# Side-chain substitutions in a minibinder against an Undibacterium GNAT family N-acetyltransferase

A loop histidine is the most distinctive residue of the site considered here on the target, a GNAT family N-acetyltransferase from Undibacterium. Two helices of the starting design, a 64-residue minibinder, meet around it. Every structure and outcome described is a computed prediction, and none comes from a binding measurement.

Target sequence: MQIRIAVTADLTAIQTLFSQAMHDADWLPSAAKQADDFAAASVGETILIAELEPGVPAGFLSYQPEHAFIHHLYVAQHAQGRGVGRSLLHALHAHLACPWHLKCVVNNHAAHAFYLRMGWTVVQRATSEHGDYYLLRLAAPDIPELPDCATQQDSSNPA

Starting binder sequence: MTKVEFKRVFIKAVKIYNEEHGKKELFIEEFYLVDSYKKQDEFMKKNYPEIYEKALKEAKEEAQ

Backbone model:
């Protein structure tokens, strides 16, 4: 598995992944699933793309570097259960200092459980027009020195 | 203002705030507890008017 900073040539694959994410989001109301142009919605954001094999997109993470806010973290259905989400968050430490913040819709119970296992904490629950969300915070890296994480990081990241 | 236009203004406001105060975490948490860009716009005008006005000016100049 490789994780790298996305380039312009990756935007079509990322748009496909984003559209799949909206289709798969059973925890969102239909009105919230209206797909926008991902490139326009991601202005000022940096994107990490995960590939299981070269040319096989598995997921992505988008973030705002100015204030360490993660906008999207999505793992494709065919790549779930393979540690892609964990690997994306781990790789982000090379690009973005903690603390990090993100919003997690309360009804997305699987994502909330994942973030709690990864060491994220709830700052506060808030209300939105599409339902309640948690503002989550990661204070510091949740993965101390692990040999497999260090090995993947050394072998997989082009600058 | 559109959501995209507000996002550009917000990015500049964060940069200005961090240059002046260095308290990124508190500002960001206050902002993201407000659930829409319209309410975020109102929050900025009310609580950070000087930063907001400067960010608006910079965003307008960049769009030219």
């Amino acid at each position: 598995m490789q994780i790298r900073i996305a380039v312009t040539a990756d935007l079509t694959a990322i748009q496909t992944l984003f559209s799949q994410a909206m289709h798969d989001a059973d925890w969102l109301p239909s009105a919230a699933k209206q797909a926008d142009d991902f490139a326009a919605a991601s202005v000022g954001e940096t994107i990490l793309i995960a590939e299981l094999e070269p040319g096989v997109p598995a997921g992505f993470l988008s973030y705002q570097p100015e204030h360490a806010f993660i906008h999207h973290l999505y793992v494709a259905q065919h790549a779930q259960g393979r540690g892609v989400g964990r690997s994306l968050l781990h790789a982000l430490h090379a690009h973005l200092a903690c603390p990090w913040h993100l919003k997690c819709v309360v009804n997305n119970h699987a994502a909330h459980a994942f973030y709690l296992r990864m060491g994220w904490t709830v700052v506060q629950r808030a209300t939105s027009e599409h339902g309640d969300y948690y503002l989550l915070r990661l204070a510091a890296p949740d993965i101390p020195e692990l040999p497999d994480c260090a090995t993947q990081q050394d072998s997989s990241n082009p600058a | 203002m559109t959501k995209v236009e507000f996002k550009r203004v917000f990015i500049k406001a964060v940069k200005i705030y961090n240059e002046e105060h260095g308290k990124k975490e508190l500002f960001i948490e206050e902002f993201y507890l407000v659930d829409s860009y319209k309410k975020q716009d109102e929050f900025m005008k009310k609580n950070y008017p000087e930063i907001y006005e400067k960010a608006l000016k910079e965003a307008k100049e960049e769009a030219q």

This histidine, target H67, touches binder F10 and V14 in helix 1, and I28 and Y32 in helix 2. Binder E29, Y32 and L33 lie against target strands bearing H101, L135 and R137, while binder K7 pairs with target E45 in a loop. Each trial modifies the current lead, the best design so far, and is compared with it.

## 1. V4I + K23N + K24P

V4I + K23N + K24P ranks better than the starting design and becomes the current lead. In helix 1, I4 only grazes target A40, as valine does. Loop position 23 and position 24 in helix 2 make no lasting target contact before or after. Elsewhere, binder V14 loses its contact with target E66, and binder E29 its salt bridge to target R137.

The contacts do not explain the gain. Asparagine followed by proline may stabilize the start of helix 2, but no single substitution can be credited.

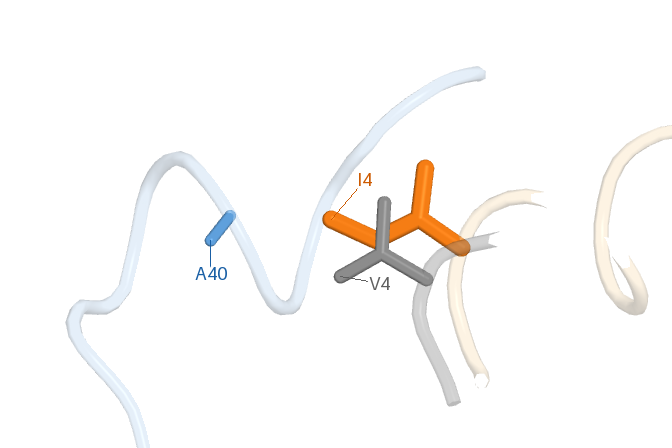
V4I is shown near target A40, with the old side chain in gray, the new one in orange and the target in blue. These views use one predicted model apiece and draw its polar contacts as dashes; a bond that most other predictions lack is treated as absent in the text.

## 2. F10M

F10M is predicted to diminish binding sharply and is not kept. In helix 1, the phenylalanine rests against target H67, whereas methionine makes a backbone hydrogen bond to it instead. Binder Y32 also gains a backbone hydrogen bond to target K103 and loses contact with target L135. A flat ring probably supports the histidine better than a flexible chain does.

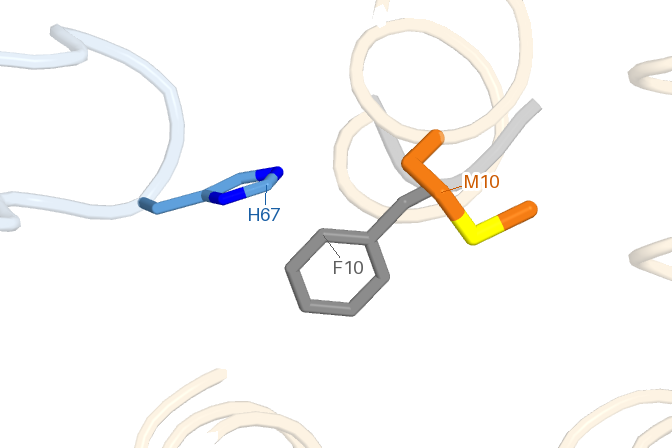
F10M is shown beside target H67.

## 3. F10L + I28Y + E29F

F10L + I28Y + E29F ranks far worse, so the current lead stands. In the lead, binder F10 and I28 touch target H67, while binder E29 hydrogen-bonds to target H101 and lies against V123 and L135. The variant cannot be placed reliably on the target. The lost ring at position 10, added bulk at 28 and lost carboxylate at 29 are all plausible causes that this trial cannot separate.

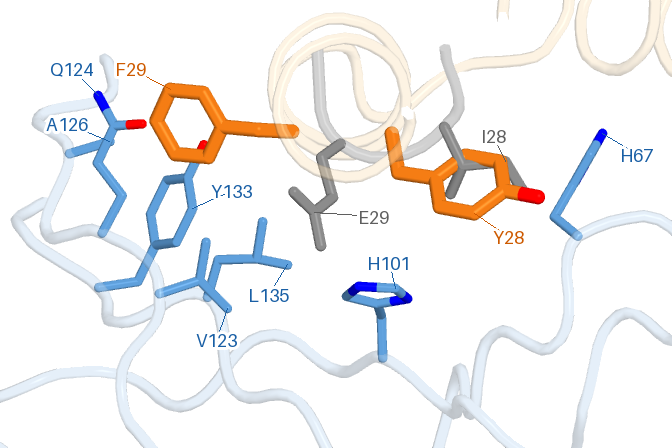
E29F and I28Y appear among target residues including H67, H101, V123 and L135.

## 4. E25D

E25D ranks about the same and is not carried forward. This helix 2 glutamate touches target H101 and forms a salt bridge with target R137. The shorter aspartate keeps the bridge but loses the H101 contact, while binder E29 regains its own bridge to R137. Charge may matter more than length here, or the restored bridge may offset the loss.

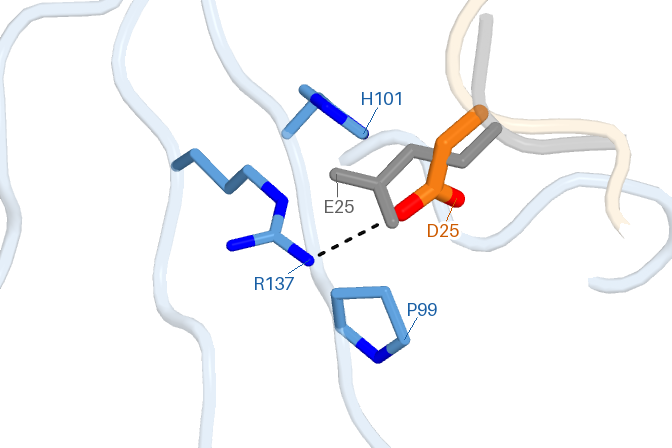
E25D is drawn with target P99, H101 and R137.

## 5. F10W

The predicted effect of F10W is strongly negative, and phenylalanine stays. Its contact with target H67 gives way to a model with no dependable binding arrangement. Tryptophan is also aromatic, so aromatic character alone appears insufficient. The larger indole may not fit where the binder's helices meet the histidine.

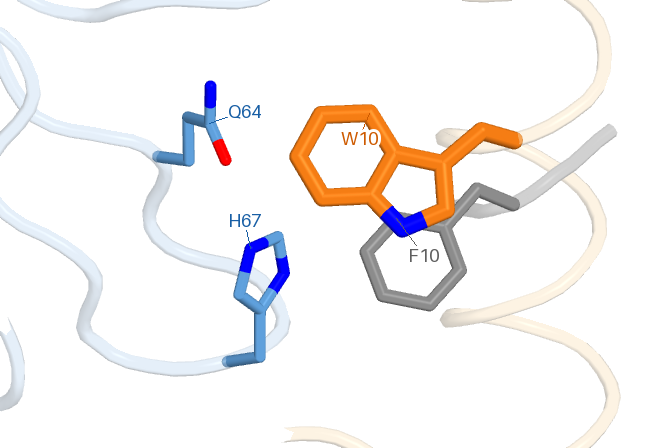
F10W is shown with target Q64 and H67.

## 6. I28E

I28E is expected to reduce affinity greatly and is dropped. The isoleucine in helix 2 offers a nonpolar surface to target H67, and with glutamate the binder's position becomes uncertain. A likely reason is that the substitution removes this surface and puts a charge where it would be partly shielded from water.

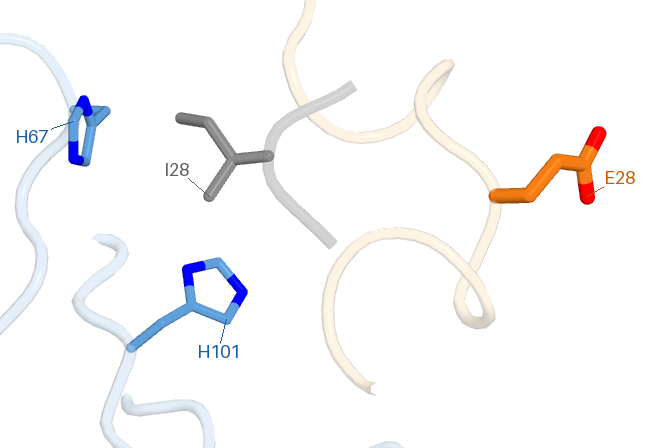
I28E, overlaid on the earlier design's pose, is shown with target H67 and H101.

## 7. L26P

L26P is predicted to boost binding and joins the current lead. Neither leucine nor proline has a persistent target contact at this position, early in helix 2. Nearby, binder E25 gains contact with target P99, and binder E29 recovers its salt bridge to target R137. Binder K7 loses its hydrogen bond to the backbone of target A41.

Proline is often tolerated in the first turn of a helix. Here it may act indirectly, by settling the neighboring glutamates against the target.

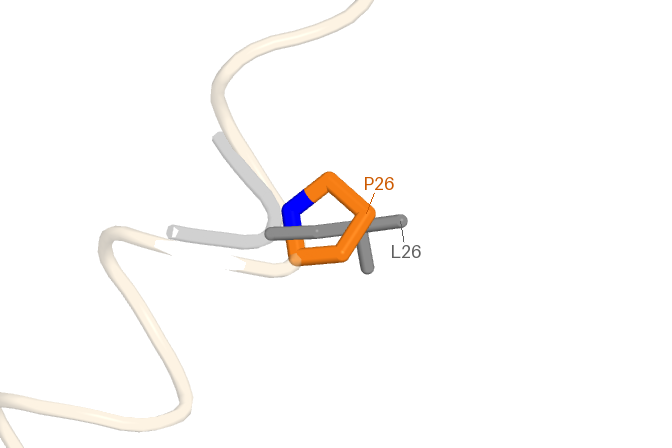
L26P is shown with no target residue close enough to draw.

## 8. V14I

V14I ranks worse, and valine is retained. Both side chains reach from helix 1 to touch target H67, so the contacts leave the difference unexplained. The extra carbon may crowd a space that valine already fills.

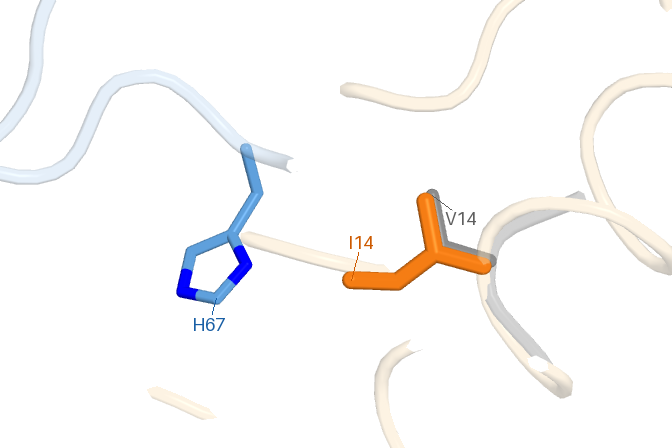
V14I appears next to target H67.

## 9. I4L + E29L + D35I

I4L + E29L + D35I has a strongly negative predicted effect, and none of the three is kept. In the current lead, I4 makes no consistent target contact, while E29 bonds to target H101 and R137. Binder D35, in the loop after helix 2, touches target S128 and hydrogen-bonds to the backbone of target E129.

The variant has no reliable placement. Nonpolar side chains cannot reproduce the polar bonds of either acid, which may explain the result, although the share of each substitution is unknown.

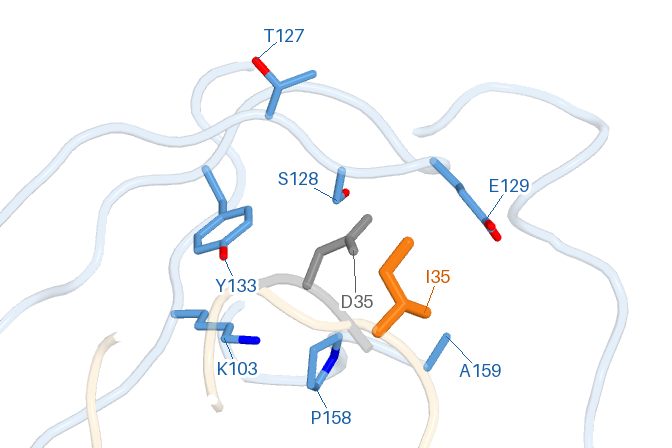
D35I is drawn with target residues including K103, T127, S128, E129 and Y133.

## 10. I11L

I11L ranks far worse and is discarded. In the current lead, this helix 1 isoleucine lies against target E66, whereas the leucine variant yields no trustworthy complex. The two residues match in size and differ in branching, which suggests that shape matters here, either against the target loop or within the binder.

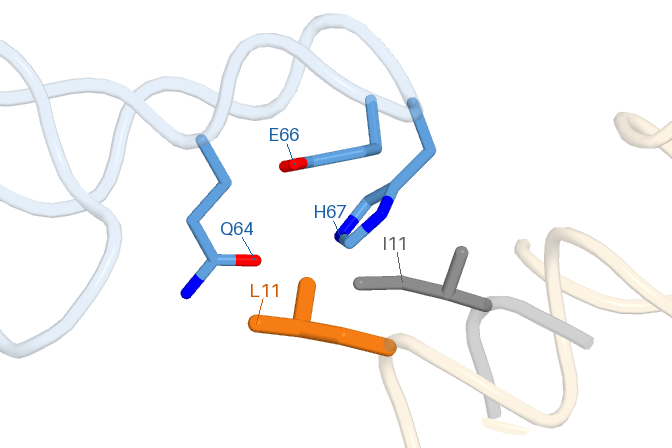
I11L is shown with target Q64, E66 and H67.

## 11. F10Y + E29R + L33M

F10Y + E29R + L33M is expected to reduce affinity severely, leaving the current lead unchanged. Beforehand, F10 meets target H67 and E29 pairs with target R137. Binder L33 in helix 2 touches target Q124 and L135, and its backbone hydrogen-bonds to target Y133.

The new contacts are too uncertain to describe. An arginine facing R137 would plausibly be repelled, but the added hydroxyl at position 10 and the more flexible chain at 33 may also contribute.

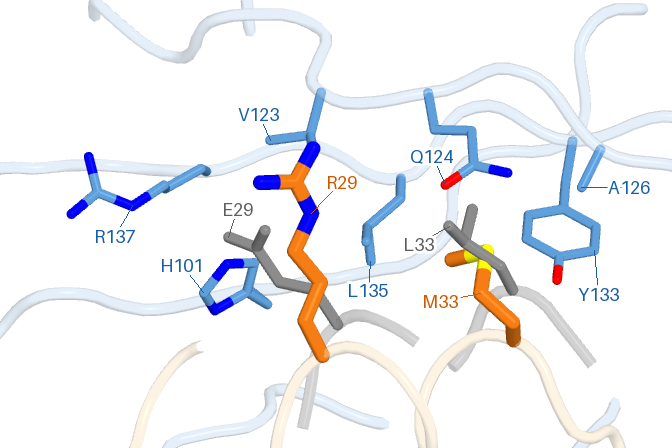
E29R and L33M appear with target residues including H101, Q124, Y133, L135 and R137.

## 12. K7N

K7N is predicted to diminish binding, so lysine remains. From helix 1, lysine forms a salt bridge with target E45 and a hydrogen bond to the backbone of target V43. Asparagine loses both and only brushes target H67. It lacks the positive charge and is probably too short to reach the same loop.

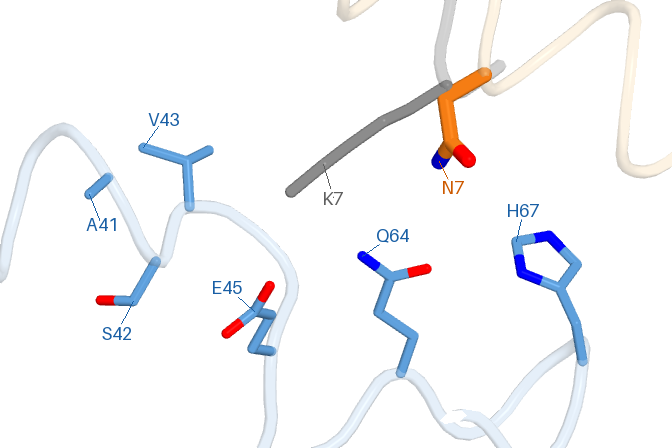
K7N is shown with target residues including V43, E45 and H67.

## 13. E29Y

E29Y ranks far worse and is not adopted. The glutamate in helix 2 lies across target V123 and L135, hydrogen-bonds to H101 and forms a salt bridge with R137. With tyrosine, the model finds no convincing bound position. This trial isolates position 29 and suggests that a bulky neutral ring cannot replace the acid, even when it carries a hydroxyl.

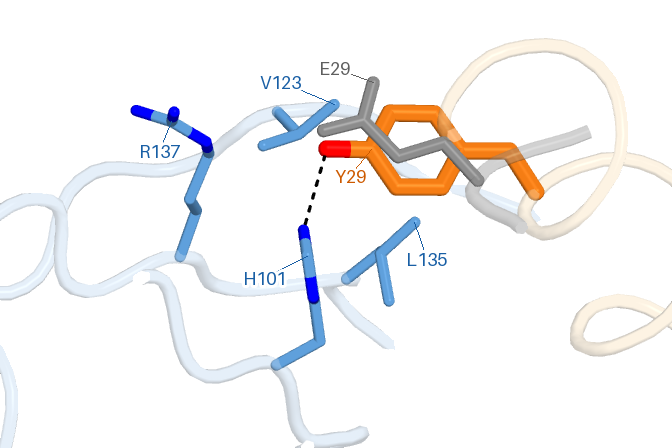
E29Y is drawn against target H101, V123, L135 and R137.

## 14. V34I

V34I is expected to enhance affinity greatly and enters the current lead. In the loop after helix 2, valine and isoleucine alike make only glancing contact with target K103 and Y133. The contacts do not account for so large a gain. The larger side chain might steady the loop between binder L33 and D35, both of which engage the target.

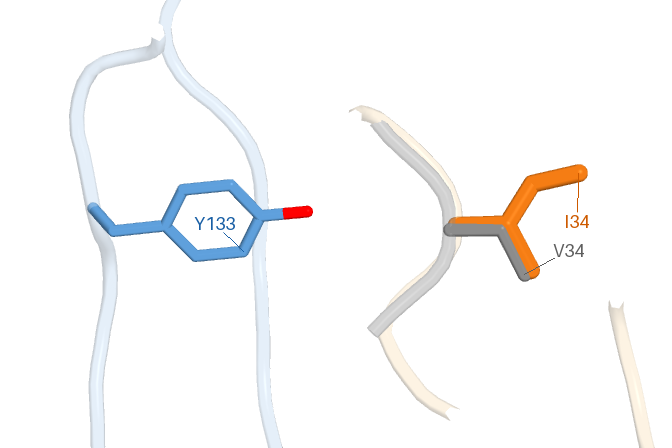
V34I is shown near target Y133.

## 15. E29D

For E29D the predicted effect is strongly negative, and glutamate is retained. Aspartate preserves the charge, yet the contacts with target H101, V123, L135 and R137 give way to a poorly defined complex. Unlike position 25, this position seems to need glutamate's full length to cross the nonpolar patch and reach its polar partners.

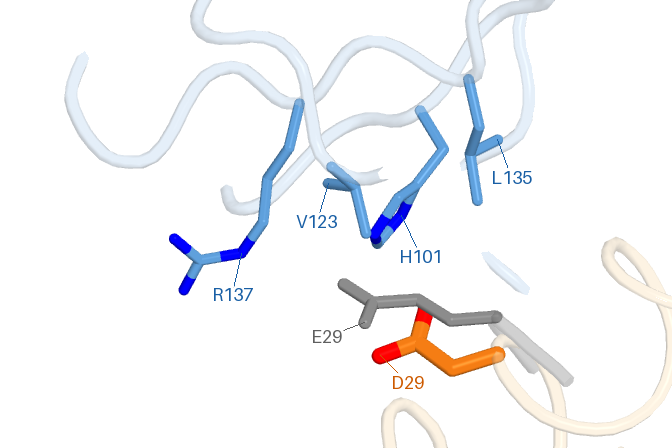
E29D appears with target H101, V123, L135 and R137.

## 16. K7L + F10H + I34V

K7L + F10H + I34V ranks far worse, and the current lead is unchanged. Leucine cannot make lysine's bonds to target V43 and E45, and histidine replaces the ring beside target H67 with a smaller, more polar one. I34V reverses the favorable substitution near target K103 and Y133. The variant cannot be positioned with confidence, and all three substitutions may contribute.

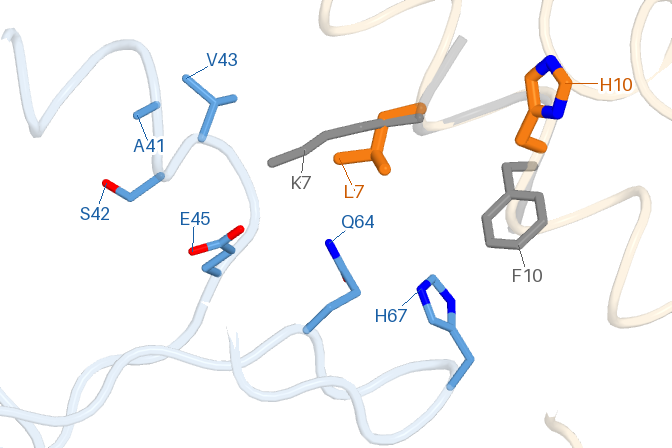
K7L and F10H, overlaid on the earlier design's pose, are shown with target residues including V43, E45 and H67.

## The final design

The best design is that of trial 14, which carries V4I + K23N + K24P + L26P + V34I. It ranks far better than the start, and its interface is predicted with confidence.

Final binder sequence: MTKIEFKRVFIKAVKIYNEEHGNPEPFIEEFYLIDSYKKQDEFMKKNYPEIYEKALKEAKEEAQ

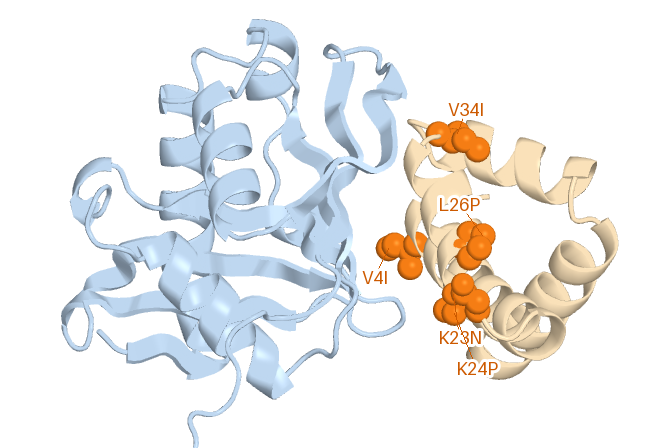
The whole final complex is shown with the target in pale blue, the binder in pale orange and side chains that differ from the start as orange spheres.

## What the target wants from a binder

The predictions favor a closely fitted nonpolar surface around target E66 and H67, supplied by binder F10, I11, V14 and I28. Binder Y32, never varied, hydrogen-bonds to target H67 and touches F69, K103 and L135. Binder L33 and D35 extend the interface, although neither is tested alone.

They also favor complementary charges with enough reach: lysine at binder position 7 for target E45, and glutamate at position 29 for target H101 and R137. Either acid serves at position 25. The predicted gains come from positions with little or no target contact, namely P26, I34 and, as a group, I4, N23 and P24.

The substitutions to avoid, by these predictions, are a flexible chain or larger ring at position 10, altered branching at 11, extra bulk at 14, an acid at 28, a short neutral residue at 7, and a shorter acid or bulky ring at 29.